Minibinder design against a bacterial glycosyl transferase family 28 C-terminal domain-containing protein

Target sequence: MKILVTVGTTRFDSLIKYIDETFADSAIEFTFQIADGKYEPINFPFFTFNSEIDTYYNESDIVVCHAGAGTIYKLLGINKKTIIVPNTERTDNHQLDIADYMGTRGYAITVKDFSLLAEAIRKVTETELISFEKHDFDKTREIMLFSLGELDN

Starting binder sequence: SNFFEEFANLDNEDEDELFFAMLLFIFLMEQAIEKGISAKKFAERLHKALGMSLEKYKKFMRKMAEKIYEMFPNLDEELREFLEETLKEVDKM

Structure prediction before any mutation:
């Protein structure tokens, strides 16, 4: 089973360290995207940034992610099995608003206590999550990036 | 053009579509801040991209802001400030 752990553009060292240490002996194939993280995983491969992150999404069975707006929007567009861990180590807690909405509505499993991650991973494979249907996410994203006047490749 | 047009028409009652439109708007603001795009340029470029009349755009921006404040009570201060500056620039248009 392949799991991508992704934290967006802002480090989440506590999550990365917890998973790296807690699942070291598991059969799960973790890969970490750590942004500017200071903790570098010992037991699993990691990267800071990759313009081909969509390949990692597609190759993974499950994504464990922060509750960043861009990350959540993208994962919904591909109906990925998702575990959301809001990053509350910063002063901004709007990730909690996103995580609460997603979890309450059944689009993802939300985890606020790291000790619940092992059970969440097990349950996400057995739970039918709600799919968000009939949305042209690729065209919408293209319009938005064009609107900013800079294209990221 | 589909969900932006539905949101812009102010008759979109699907709460999930509204929430995900707000996610997209928040993401766009985050990208603008990261790239150093001013609130003025952001407001002008978004208007052009959506392709709606200025009057309809002003209504859309007010509704979007009201909904974001309602559904994101923990909104990042930097994002809140950028949104307020954007609304001021929209009013000048």
């Amino acid at each position: 089973m392949k799991i991508l752990v992704t934290v967006g553009t802002t480090r989440f060292d506590s999550l990365i360290k917890y998973i790296d240490e807690t699942f070291a002996d598991s059969a799960i194939e973790f890969t970490f995207q750590i942004a500017d993280g200071k903790y570098e995983p010992i037991n699993f491969p990691f990267f800071t940034f990759n313009s081909e992150i969509d390949t990692y999404y597609n190759e993974s069975d499950i994504v464990v992610c922060h509750a960043g707006a861009g990350t959540i929007y993208k994962l919904l567009g591909i109906n990925k099995k998702t575990i959301i861990v809001p990053n509350t180590e910063r002063t901004d807690n709007h990730q909690l608003d996103i995580a609460d909405y997603m979890g309450t509505r059944g689009y993802a499993i939300t985890v606020k206590d790291f000790s619940l991650l092992a059970e969440a991973i097990r349950k996400v494979t057995e739970t039918e999550l709600i799919s968000f249907e009939k949305h042209d996410f690729d065209k919408t994203r293209e319009i938005m990036l064009f609107s900013l006047g800079e294209l990221d490749n | 053009s589909n969900f932006f047009e539905e949101f812009a028409n102010l008759d979109n009652e699907d709460e999930d579509e509204l929430f995900f439109a707000m996610l997209l708007f928040i993401f766009l603001m985050e990208q603008a801040i990261e790239k150093g795009i001013s609130a003025k340029k952001f407001a002008e470029r978004l208007h052009k991209a959506l392709g709606m009349s200025l009057e309809k755009y002003k209504k859309f921006m007010r509704k979007m802001a009201e909904k974001i404040y309602e559904m994101f009570p923990n909104l990042d201060e930097e994002l809140r400030e950028f949104l307020e500056e954007t609304l001021k620039e929209v009013d000048k248009m």

All structures and binding effects described here were computed, and none were measured.

With Phe20Tyr, the first candidate was predicted to grip the target better than the starting design. In the binder's second helix, Phe20 had rested against target Leu76, Met102, Tyr107 and Phe132. Tyrosine kept Leu76 and Phe132, exchanged the others for target Tyr73, Gly77 and Phe137, and hydrogen-bonded to the backbone of Tyr73. Its hydroxyl probably anchored the ring while preserving hydrophobic packing. This candidate became the parent, the design on which further replacements were made.

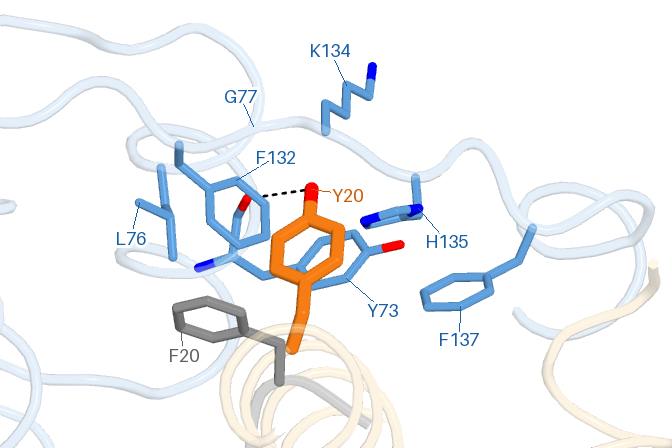
Phe20Tyr, with the old side chain in gray, the new one in orange and target residues, including Tyr73, Leu76, Phe132 and Phe137, in blue. These views use one predicted model apiece and draw its polar contacts as dashes; the description keeps to bonds found in a majority of the models.

The predicted outcome of Leu24Glu/Ala49Leu was a loss of binding, and the parent stayed. Binder Leu24, in the second helix, had touched target Tyr73, Thr140 and Met144, whereas glutamate reached only Tyr73. In the third helix, leucine at 49 kept alanine's contact with target Phe146 but lost Ile143. A charge on this largely nonpolar surface may have been costly, though neither replacement was tested alone.

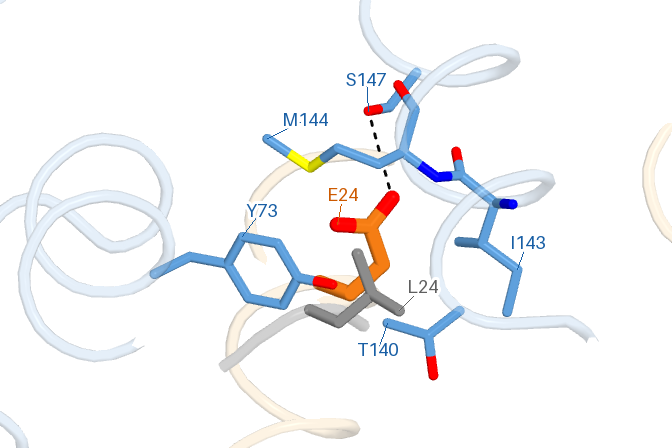
Leu24Glu near target Tyr73, Thr140 and Met144.

Following Phe7Tyr, computed affinity stayed about level with the parent's. Neither ring at this position in the binder's first helix made lasting contact with the target, so the added hydroxyl apparently had nothing to engage. It was not kept.

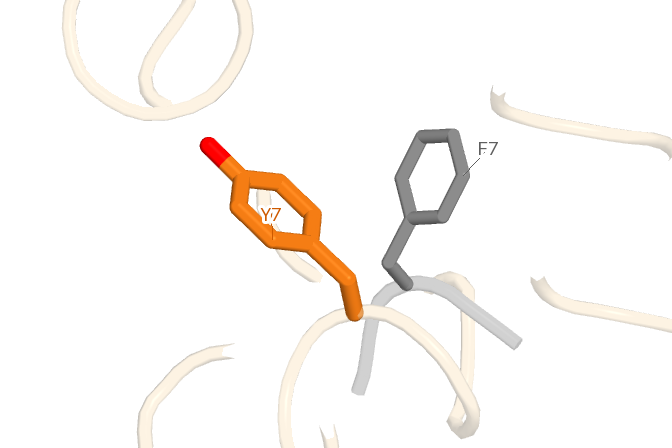
Phe7Tyr, with no target residue near enough to draw.

The Phe3Tyr candidate honestly looked like a wash in the prediction. Also in the first helix, binder Phe3 had leaned on target Phe137, while tyrosine lay against Asp136 instead. One contact seemed to substitute for another, and the parent was retained.

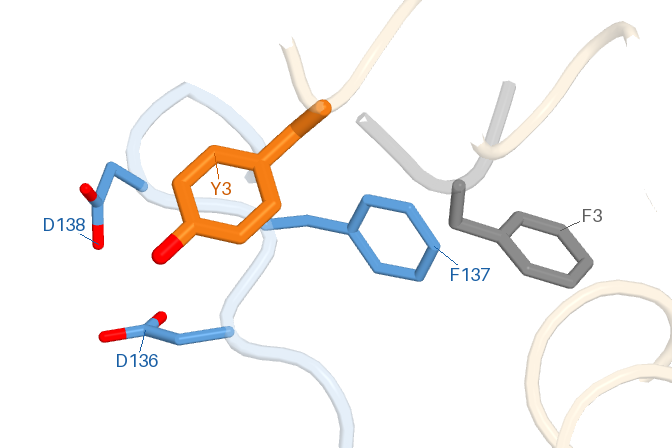
Phe3Tyr near target Asp136, Phe137 and Asp138, with the old binder overlaid on the new pose.

With Ala49Met, the binder was expected to hold the target about as well as the parent did. Alanine had touched target Ile143 and Phe146, and methionine met only Ile143, while binder Phe4 moved from target Ile143 to Thr140. The longer side chain found no additional partner and was dropped.

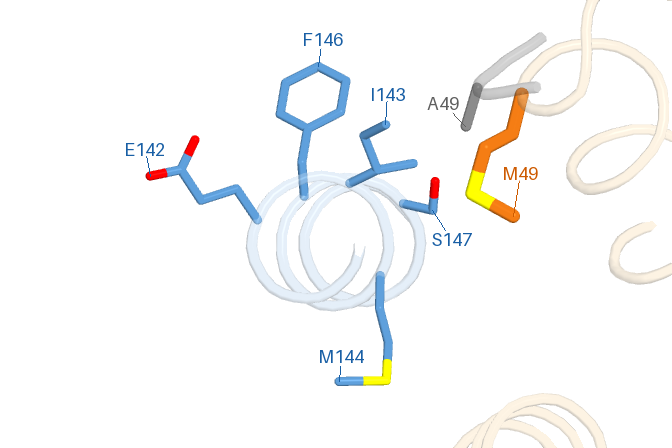
Ala49Met beside target Ile143, Met144 and Phe146.

Leu28Thr/Phe72Val brought no real change in modelled binding. In the second helix, the contact at binder position 28 moved from target Met144 to Leu148. In the loop after the fourth helix, Phe72 had covered target Asp97 and Ile98, whereas valine touched His94 and Asp97. Binder Glu30 and Leu75 both lost hold of target His94. The smaller pair seemed tolerated, but was not adopted.

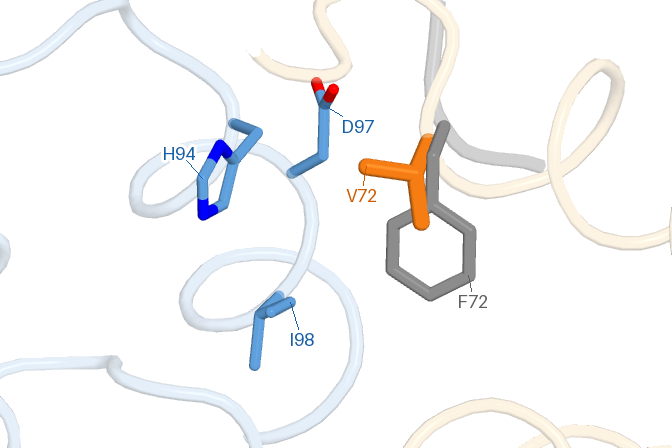
Phe72Val near target His94, Asp97 and Ile98.

Relative to the parent, predicted affinity was maintained after Asp16Ile. Early in the second helix, binder Asp16 had formed a salt bridge with target Arg105 and hydrogen bonds with Tyr101 and Tyr107. Isoleucine gave these up but still lay against target Tyr107 and Phe132. Perhaps nonpolar packing compensated, or the polar bonds were worth little more than bonds to water. The parent kept its aspartate.

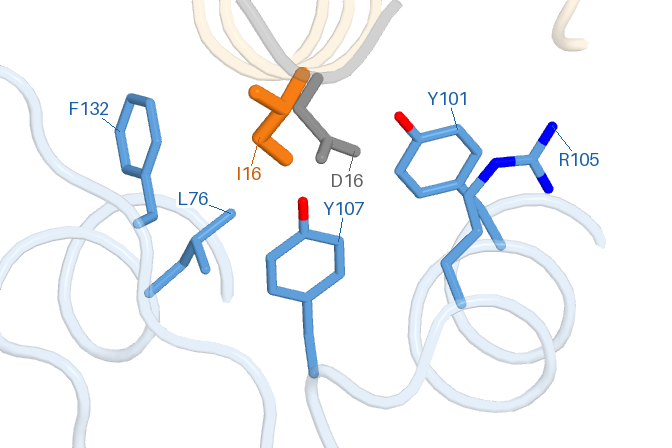
Asp16Ile among target Tyr101, Arg105, Tyr107 and Phe132.

Phe27Asp/Arg45Asn looked like an improvement in the model. Binder Phe27, in the second helix, had touched target Ala69, Gly70 and Met144, and aspartate kept the first two. In the third helix, Arg45 had lain along target Phe146 and Ser147, while asparagine met Met144 and Ser147. Binder Leu24 also gained contact with target Arg141. Shorter side chains may have let the helices settle better, and an acid could suit the vicinity of Arg141, although no salt bridge was seen here. Neither replacement could be credited separately, and both went into the new parent.

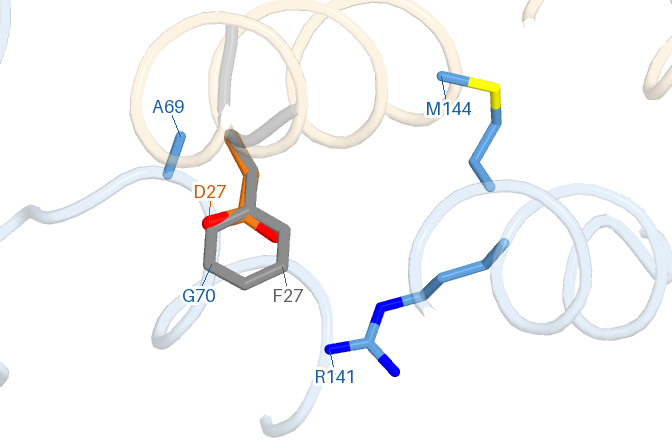
Phe27Asp near target Ala69, Gly70, Arg141 and Met144.

Carrying Phe3Tyr/Met71Phe, the binder had much the same predicted grip as the parent. This time Tyr3 left target Phe137 for Lys139 and Ile143 and made a hydrogen bond involving backbone with Thr140. In the fourth helix, phenylalanine at 71 touched target Tyr101, just as methionine had. The first helix thus rearranged its contacts without evident benefit, and neither replacement was kept.

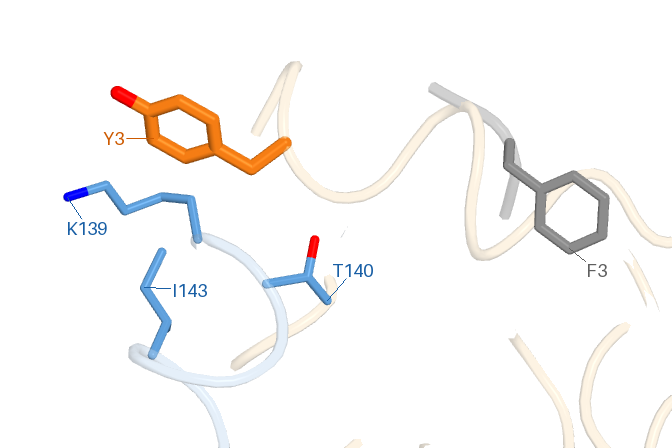
Phe3Tyr near target Lys139, Thr140 and Ile143, with the old binder overlaid on the new pose.

The computed result of Tyr20Phe/Leu24Tyr was a large loss of binding. Phenylalanine at binder position 20 retained most of the packing but lost the hydrogen bond to the backbone of target Tyr73, along with the Lys134 contact. Tyr24 kept leucine's contact with target Tyr73 and traded Arg141 for Thr140 and Met144, bonding to both their backbones. These new bonds did not rescue the pair. Removing the hydroxyl at 20 probably hurt, given the first candidate, and the bulk at 24 may have added strain. The parent stood.

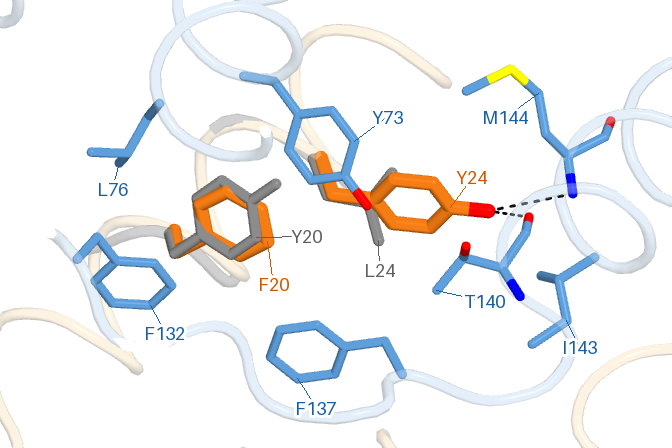
Tyr20Phe/Leu24Tyr among target Tyr73, Leu76, Phe137, Thr140 and Met144.

Predicted affinity fell far below the parent's after Glu17Gln/Leu23His, both in the second helix. Binder Leu23 had nestled among target Ala69, Ile72, Tyr73 and Ile98, while histidine lost Ile72 and hydrogen-bonded to Tyr73. Gln17 still bonded to target His135, now through its backbone, and added Lys134 and Phe137. The pose shifted, breaking binder Tyr20's bond to the target Tyr73 backbone and binder Asp16's salt bridge to target Arg105. A polar ring in a hydrophobic pocket was a plausible cause, but it was not isolated. Both replacements were discarded.

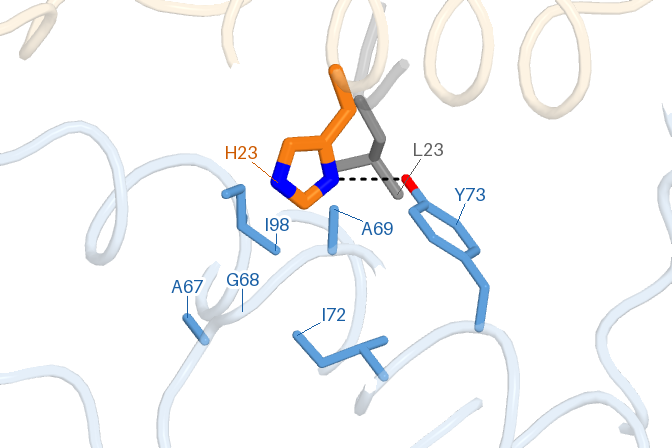
Leu23His among target Ala69, Ile72, Tyr73 and Ile98.

Tyr57Phe looked like a wash for modelled binding. This position in the binder's fourth helix had no persistent target contact with either residue, which likely explained why the hydroxyl was dispensable. The parent was unchanged.

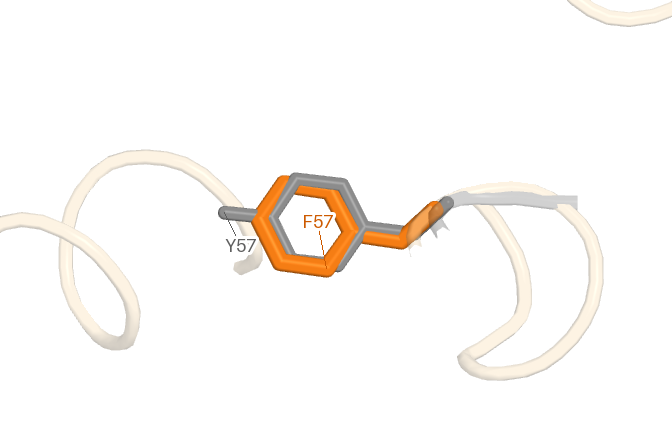
Tyr57Phe, with no target residue within drawing range.

With Pro73Phe, the binder's expected hold on the target was about the same. Proline, in the loop after the fourth helix, had rested on target Asp97. Phenylalanine made a hydrogen bond involving backbone with that residue instead, while binder Asp76 lost one to target His94. The ring found no packing partner, and the replacement was left out.

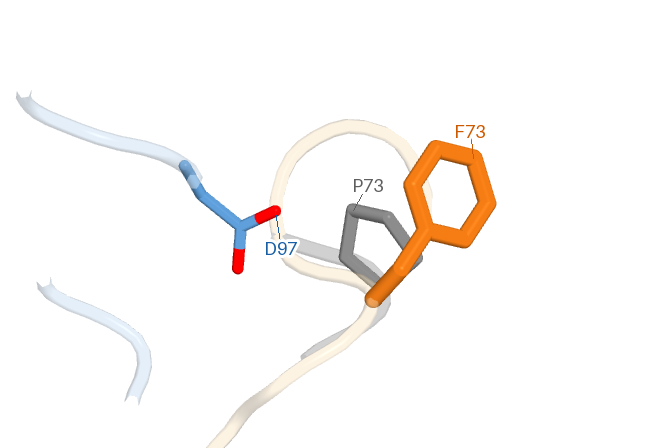
Pro73Phe beside target Asp97.

The outcome of Phe72Thr/Pro73Val was weaker predicted binding. Binder Thr72 gave up phenylalanine's contact with target Ile98 and touched His94 and Asp97. Val73 exchanged proline's packing on target Asp97 for a backbone hydrogen bond, and binder Asn74 lost its own backbone bond there. Similar contacts at 72 and 73 had been tolerated in separate candidates, so they did not fully explain the loss. Threonine's polarity, or changing both loop residues together, may have mattered. Neither was carried forward.

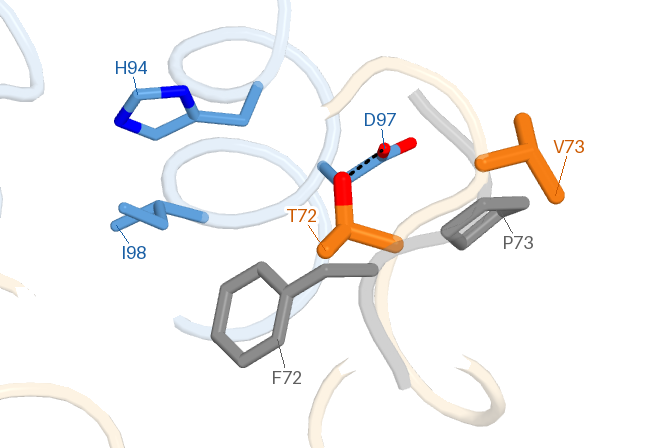
Phe72Thr/Pro73Val near target His94, Asp97 and Ile98.

Computed affinity decreased sharply from the parent's following Phe19Gln. In the second helix, binder Phe19 had spanned target Leu76, Ile98, Tyr101 and Met102, while glutamine reached only Tyr101. Binder Glu15 and Met71 also lost their contacts with that tyrosine. The polar side chain probably left a hydrophobic pocket unfilled and unsettled its neighbors. The parent was retained.

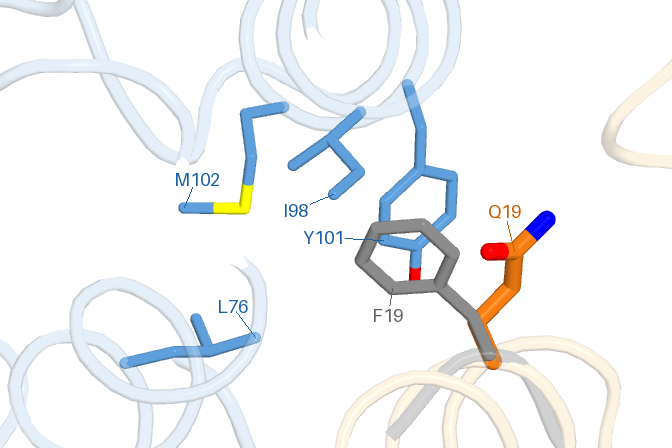
Phe19Gln among target Leu76, Ile98, Tyr101 and Met102.

The best design overall carried Phe20Tyr/Phe27Asp/Arg45Asn. It was predicted to bind far better than the starting design, with a confidently modelled interface.

Final binder sequence: SNFFEEFANLDNEDEDELFYAMLLFIDLMEQAIEKGISAKKFAENLHKALGMSLEKYKKFMRKMAEKIYEMFPNLDEELREFLEETLKEVDKM

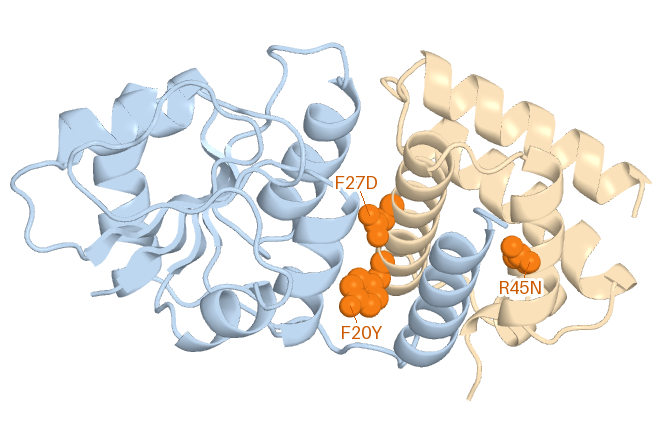
The final complex, with the target in pale blue, the binder in pale orange and side chains that differ from the start as orange spheres.

For this target, the predictions favored an interface carried by the binder's second helix. Position 19 called for a large hydrophobic side chain against target Leu76, Ile98, Tyr101 and Met102, and position 20 for a tyrosine that both packed and bonded to the backbone of target Tyr73. Leucines at 23 and 24 were preferred beside that same tyrosine, though their alternatives were only tested in pairs. Short polar residues at binder positions 27 and 45 were favored together, near target Ala69 and Met144 respectively.

The changes the predictions argued against were glutamine at binder position 19 and the pairs that put histidine at 23, glutamate or tyrosine at 24, or threonine and valine at 72 and 73. Little was gained by varying positions 3, 7, 16, 49 or 57. New hydrogen bonds appeared most useful when the hydrophobic packing around them was preserved.